An acidic protein surface with a small greasy patch poses a double problem: a binder has to cover the exposed methionine and tyrosine while also accommodating the carboxylates and hydroxyls around them. The target here is such a protein, an acyl carrier protein from Planctomycetales, and the binder is a helical miniprotein of 68 residues. All structures and effects described are computed, and none has been measured in an experiment.

Target sequence: MTTTNDIIQLMKETGIARGKADTLAADQSLNVQGLDSYDRMSLLTELEEKYNVELPTDVARQLKTLNDIVAHLNGPQPND

Starting binder: MSLEELIEKAAALAERMPPPRKRRALRFLRALRRRFAEIRDDPELVEEMKYVARRAIEKLERELAEMQ

Folding the sequences together gives this model.
Amino acid sequence: MTTTNDIIQLMKETGIARGKADTLAADQSLNVQGLDSYDRMSLLTELEEKYNVELPTDVARQLKTLNDIVAHLNGPQPND
Amino acid sequence: MSLEELIEKAAALAERMPPPRKRRALRFLRALRRRFAEIRDDPELVEEMKYVARRAIEKLERELAEMQ
Repeated sequence: MTTTNDIIQLMKETGIARGKADTLAADQSLNVQGLDSYDRMSLLTELEEKYNVELPTDVARQLKTLNDIVAHLNGPQPND
Repeated sequence: MSLEELIEKAAALAERMPPPRKRRALRFLRALRRRFAEIRDDPELVEEMKYVARRAIEKLERELAEMQ
């Protein structure tokens, strides 16, 4: 199971939101916490690569918090 | 500049990066092109992606300058 800490570690490894990753609250919007659209797209791109998933725009817009991302990644995965 | 022109500028800069930064940058830009095709009829989303492309250019320019 993927956790919010796993997402934070990915952000640290790839340089997304450097210096802020350890302070992110999992239940607040990433935008409110200082990640702009560039940062969020960088994160989505790295998630697609690491977890071998597709995150089209309508799905990506629903992933506002770390909890949202984890819930999506841990959801039913009948086929990749 | 149009989103297409911004993406082209970012891609030219990305091509100058050493691996693995080049691979990551080109993957990012491929994703940006894919999303543009999804949303090109929505001007608010196009402007958002133009912002994203400009941020990518600034980051690539800064990184290239630091390598000089």

The binder's second helix lies across target M41, T45 and the nearby glutamates, while its third helix meets target D36, S37 and Y38. Each round edits the best design so far and is judged against it.

## Round 1: F28L + M49L

This pair is predicted to be helpful. In helix 2, leucine 28 keeps the phenylalanine's contacts with target Y38 and M41 but gives up S42. In helix 3, leucine 49 reaches target M41, which the methionine did not steadily touch. Closer nonpolar cover for M41 is a plausible reason, though neither edit is tested alone. Both are carried forward.

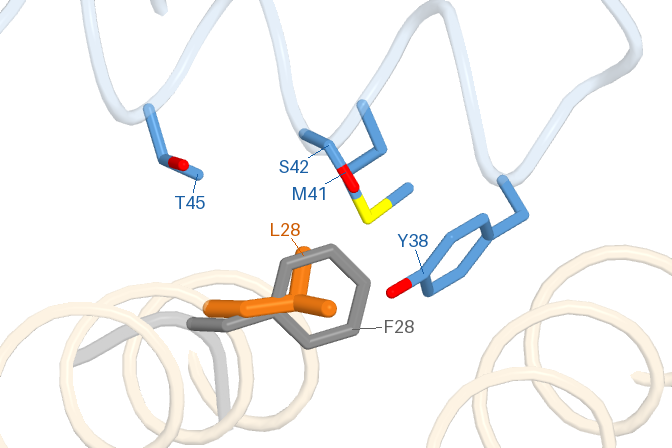
F28L beside target Y38, M41, S42 and T45, with the old side chain gray, the new one orange and target residues blue. Here and below, any dashes link polar atoms that lie close in one sampled model; the text follows the consensus of the predictions, so the two can differ.

## Round 2: R27L + R55N

The prediction for these edits is very harmful. Binder R27 loses its salt bridges to target E46 and E49, and binder R55 loses its bridge to target D36. Neighboring hydrogen bonds to target D36 and S37 also disappear. Neutral side chains probably leave these acids poorly compensated, and the pair is dropped.

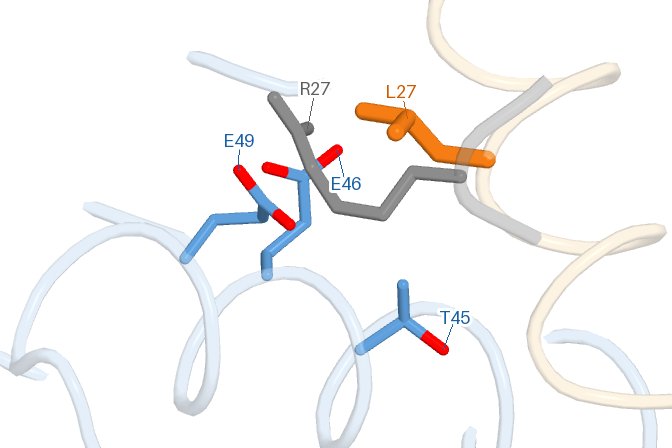
R27L with target T45, E46 and E49.

## Round 3: R24K + R34W + A56D

Together these are predicted to be severely harmful. No reliable bound arrangement emerges, so there are no new contacts to read. Tryptophan cannot replace the salt bridge from binder R34 to target E48, and aspartate 56 would put a charge near target Y38, but the responsible edit is unknown. None is kept.

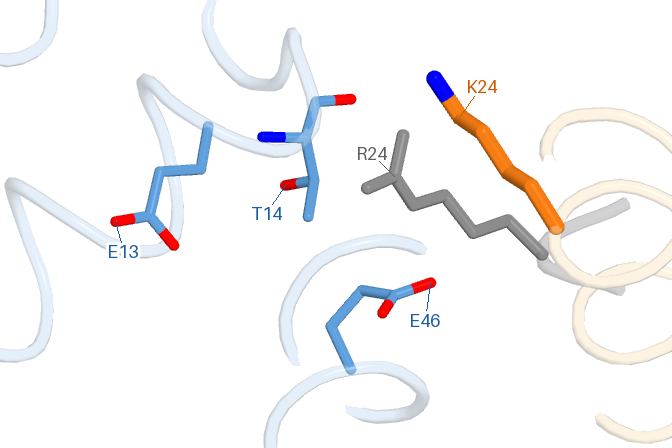
R24K laid onto the earlier design's pose, with target E13, T14 and E46.

## Round 4: R35Y

R35Y is predicted to be harmless, with no real gain. Like the arginine, the tyrosine touches target M41 and hydrogen-bonds to the backbone of target L55. It exchanges a hydrogen bond to target T57 for packing against P56 and T57. The trade appears even, and R35 stays.

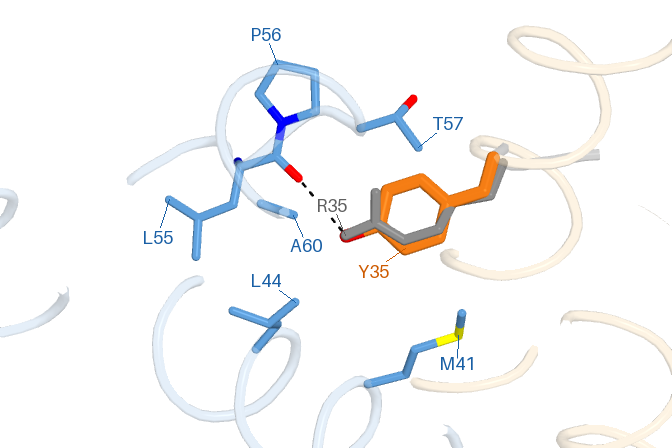
R35Y among target M41, L44, L55, P56, T57 and A60.

## Round 5: E38S + L49W

This combination is predicted to be very harmful. Binder E38 hydrogen-bonds to both the backbone and side chain of target T57, which the shorter serine only grazes. Tryptophan 49 keeps contact with target M41 and extends to T57. Lost hydrogen bonds or the ring's bulk could be responsible, and both edits are discarded.

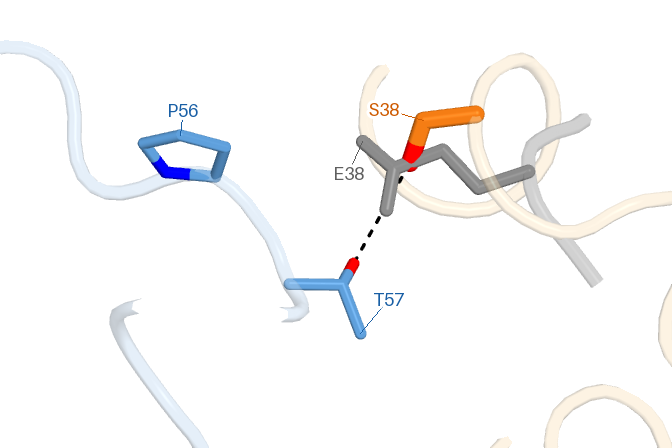
E38S next to target P56 and T57.

## Round 6: Y51G + V52I

A harmful effect is predicted for this pair. Glycine removes the tyrosine's hydrogen bond to target D36 and its packing there, and binder E48 loses hold of target S37. Isoleucine 52 touches the same target residues as valine: S37, Y38 and M41. Suspicion falls on the glycine, which also tends to weaken helices, but the edits are not separated. Neither is retained.

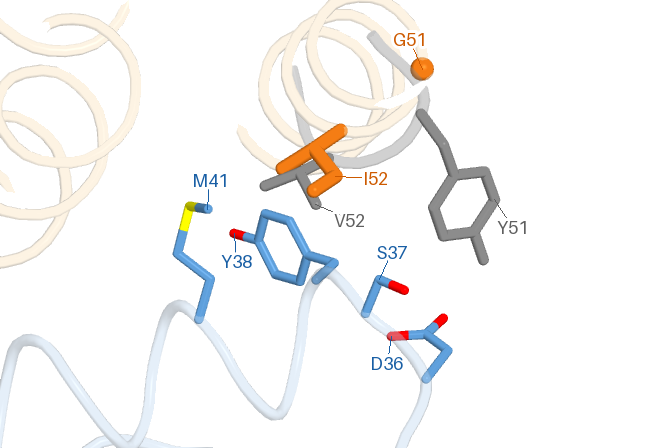
V52I and Y51G with target D36, S37, Y38 and M41.

## Round 7: A31T

On its own, A31T is predicted to be helpful. The alanine in helix 2 hardly reaches target T45, whereas threonine hydrogen-bonds to it and also rests against target M41. A small side chain with both a hydroxyl and a methyl seems well suited to this boundary between polar and nonpolar surface. T31 joins the best design so far.

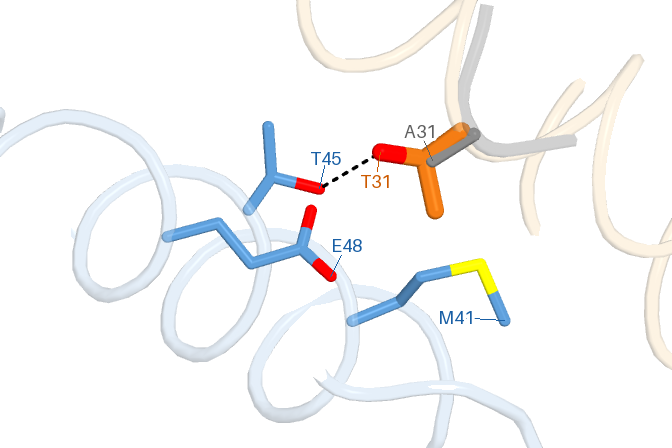
A31T near target M41, T45 and E48.

## Round 8: R34E

Reversing this charge is predicted to be harmful. Binder R34 forms a salt bridge with target E48, while the glutamate finds no lasting partner. Attraction presumably gives way to repulsion, so the arginine remains.

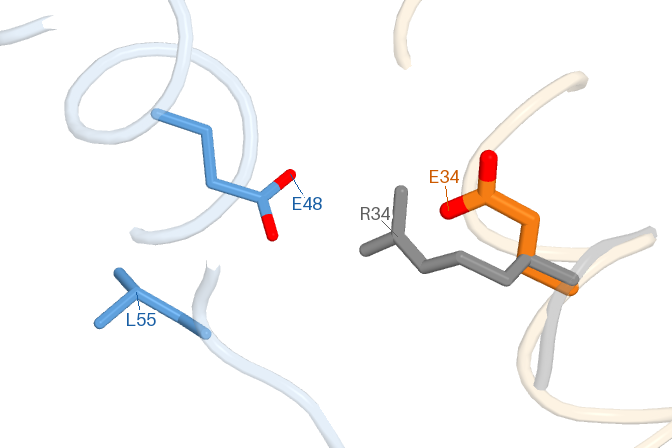
R34E with target E48 and L55.

## Round 9: L28V

L28V is predicted to be strongly harmful. Valine still touches target Y38 and M41 and adds S42, so its own contacts do not explain the result. Elsewhere, binder E48 comes away from target S37. The shorter side chain, branched close to the backbone, may seat the helices differently. Leucine stays.

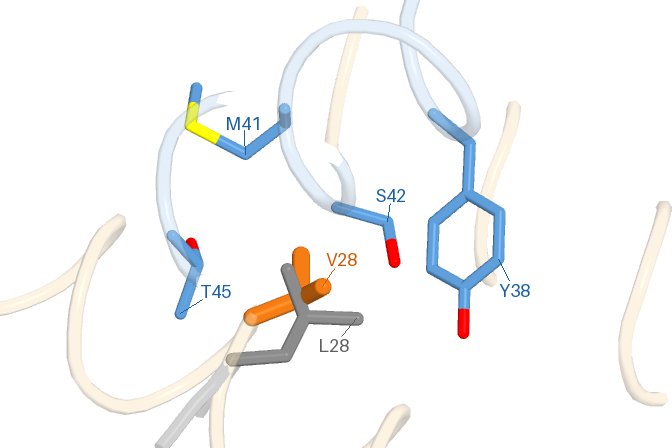
L28V against target Y38, M41, S42 and T45.

## Round 10: L28Y + V52N

These edits are also predicted to be very harmful. Tyrosine 28 still meets target Y38 and M41, but asparagine 52 loses both and keeps only S37. The binder shifts, bringing its R21 near the like charge of target R18. Added polarity over the greasy patch is a likely cause, and the pair is set aside.

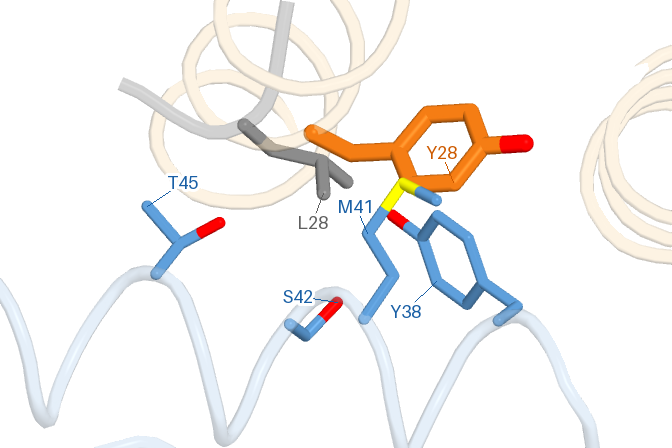
L28Y with target Y38, M41, S42 and T45.

## Round 11: E5Q + R24Q

The two glutamines are predicted to be helpful. At position 24 in helix 2, the arginine's packing against target T14 becomes a hydrogen bond to that residue's backbone. Position 5, in helix 1, has no steady target contact before or after. The new bond may explain the gain, although an indirect effect of E5Q cannot be excluded. Both are adopted.

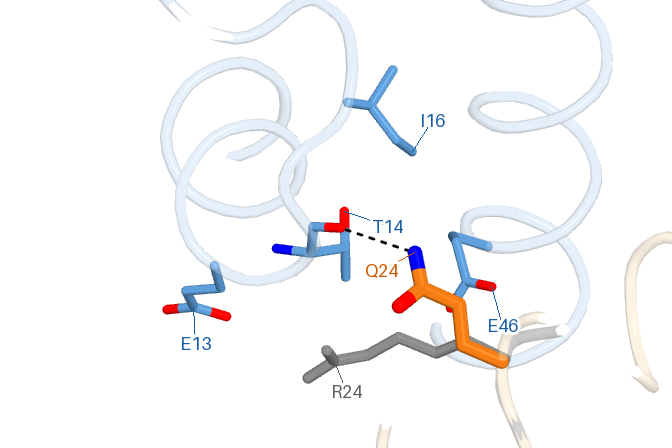
R24Q beside target E13, T14, I16 and E46.

## Round 12: R27I

Isoleucine here is predicted to be harmful. It lies against target T45 and E49 but cannot keep the salt bridge to E46. Binder R23 and R30 form bridges to these glutamates instead, evidently without making up the loss. Consistent with round 2, position 27 seems to need its positive charge, and R27 is retained.

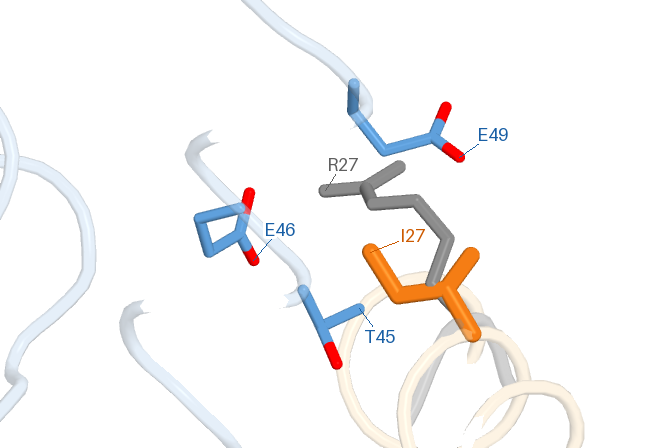
R27I facing target T45, E46 and E49.

## Round 13: I39V

This trim is predicted to be harmless but brings no advantage. In the loop after helix 2, isoleucine leans on target T57, while valine only brushes it. That contact appears to matter little, and the edit is not taken up.

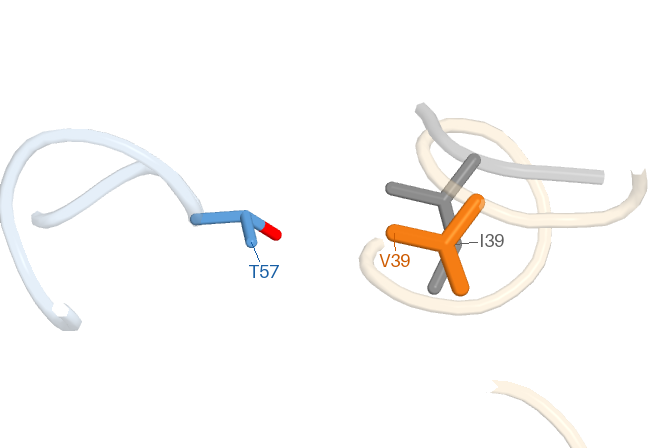
I39V near target T57.

## Round 14: L28Q + L32V + R35K

The trio is predicted to be highly harmful. Glutamine 28 leaves target Y38 and M41 for the polar S42 and T45. Lysine 35 hydrogen-bonds to target T57 but loses the arginine's bond to the L55 backbone. Position 32 scarcely touches target M41 either way. Uncovering the patch and losing the backbone bond may both contribute, and all are rejected.

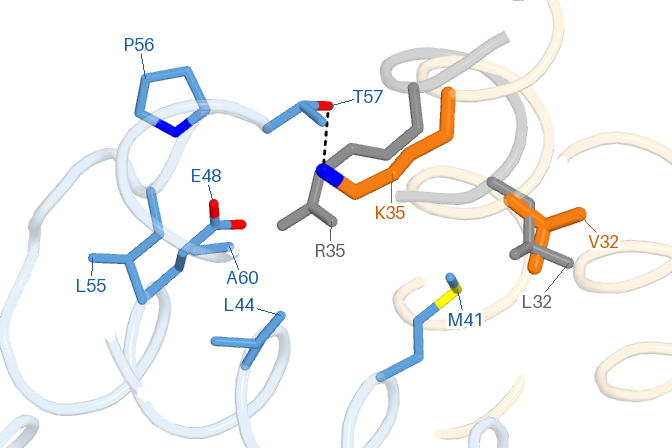
R35K and L32V with target M41, L44, E48, L55, P56, T57 and A60.

## Round 15: Q24N + E48T + R55H

A severely harmful result is predicted, with no trustworthy placement of the binder. Beforehand, binder Q24 bonds to the backbone of target T14, binder E48 to target S37, and binder R55 to target D36. Each replacement is shorter and might fail to reach, but the blame cannot be divided. The best design so far is unchanged.

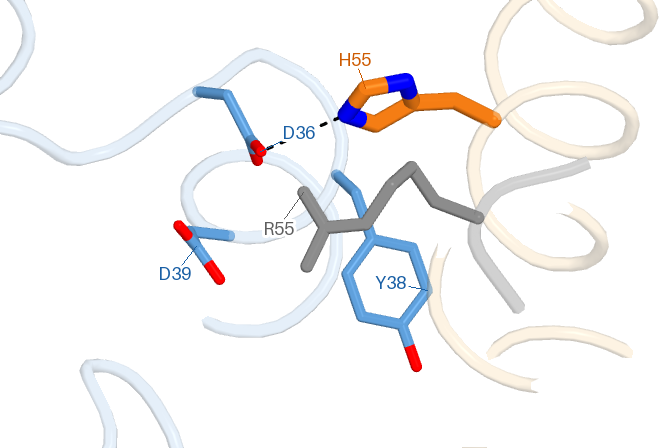
R55H with target D36, Y38 and D39.

## Round 16: M17L + I39V

This pair is predicted to be harmless, leaving the design about level. Binder loop position 17 has no steady target contact as methionine or leucine, and valine 39 again loosens the contact with target T57. Neither is carried forward.

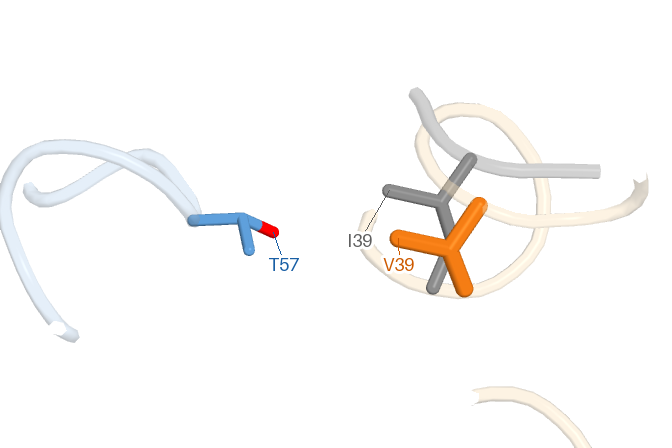
I39V alongside target T57.

## Round 17: L26Q

L26Q is predicted to make no appreciable difference. Although it sits in helix 2, neither side chain engages the target, which probably explains the tolerance. L26 stays.

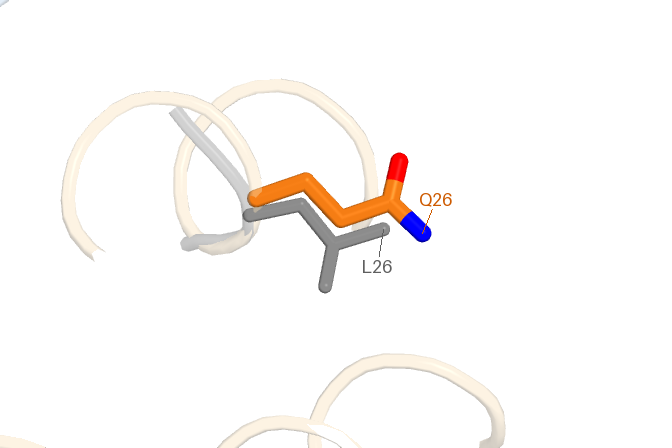
L26Q, with no target residue close enough to be drawn.

## Round 18: L28M + E38Q + V52A

These edits are predicted to be very harmful. Methionine 28 and alanine 52 both lose target M41, and the alanine also loses S37. Glutamine 38 keeps a hydrogen bond to the side chain of target T57 but not to its backbone. Thinner cover of M41 and a weaker hold on T57 are both plausible causes. None is kept.

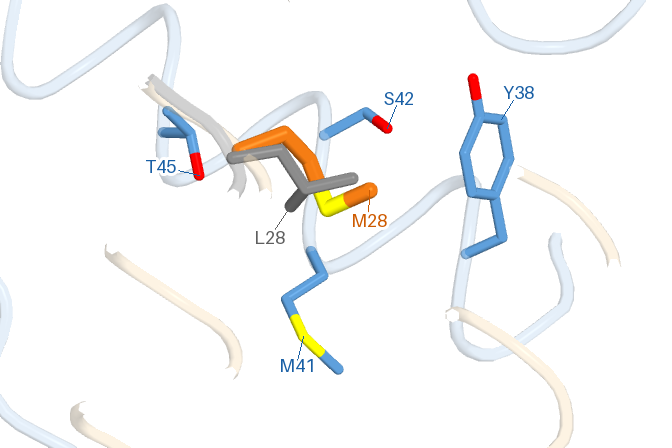
L28M beside target Y38, M41, S42 and T45.

## Round 19: I39V + L45F + K59S

This set is predicted to be helpful. In helix 3, phenylalanine 45 reaches target T57, which the leucine did not steadily touch, and valine 39 now holds its contact there too. Serine 59 largely gives up the lysine's contact with target Y38. Since I39V alone is neutral, the added ring is an attractive explanation, but K59S may contribute. All are carried forward.

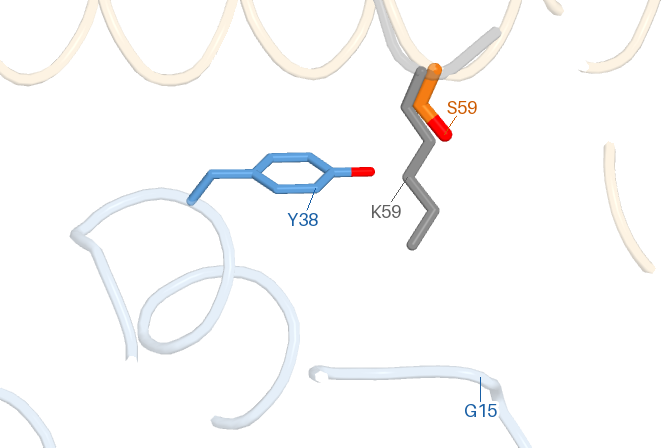
K59S with target G15 and Y38.

## What this target wants

The design from round 19 is the best overall and is predicted to be far better than the start. It carries E5Q + R24Q + F28L + A31T + I39V + L45F + M49L + K59S, and its confidently modelled interface also includes a salt bridge from binder D42 to target R61.

Final binder: MSLEQLIEKAAALAERMPPPRKRQALRLLRTLRRRFAEVRDDPEFVEELKYVARRAIESLERELAEMQ

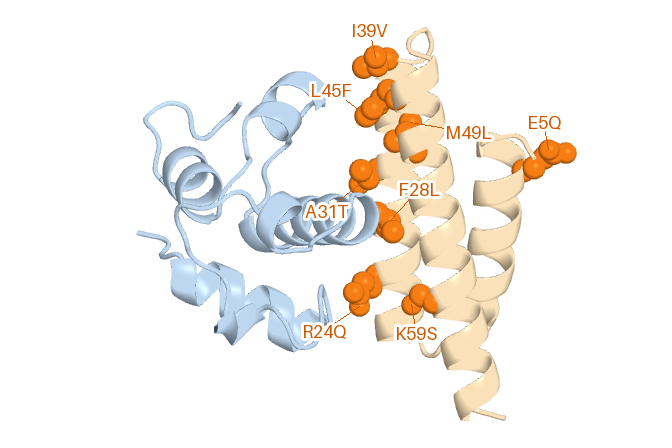
The final complex, with the target pale blue, the binder pale orange and side chains that differ from the start as orange spheres.

The predictions favor a nonpolar center, with binder L28, L49 and V52 covering target M41, and L28 and V52 also meeting Y38. Shape matters as well as greasiness, since even valine at 28 is very costly. At the edge of this patch, they favor threonine at 31 for its hydrogen bond to target T45.

Around the center, they favor arginines at binder 27 and 34, facing target E46 and E48. Evidence from combined edits also supports binder R55 and Y51 at target D36, binder E48 at target S37, Q24 at the target T14 backbone, and E38 and F45 at target T57. Position 35 accepts arginine or tyrosine, both of which reach the target L55 backbone, while 17, 26 and 39 tolerate the changes tried.

The predictions argue against removing or reversing the positive charges that face the target's acids, putting polar side chains over the greasy patch, and shortening the residues that reach its hydrogen-bonding groups.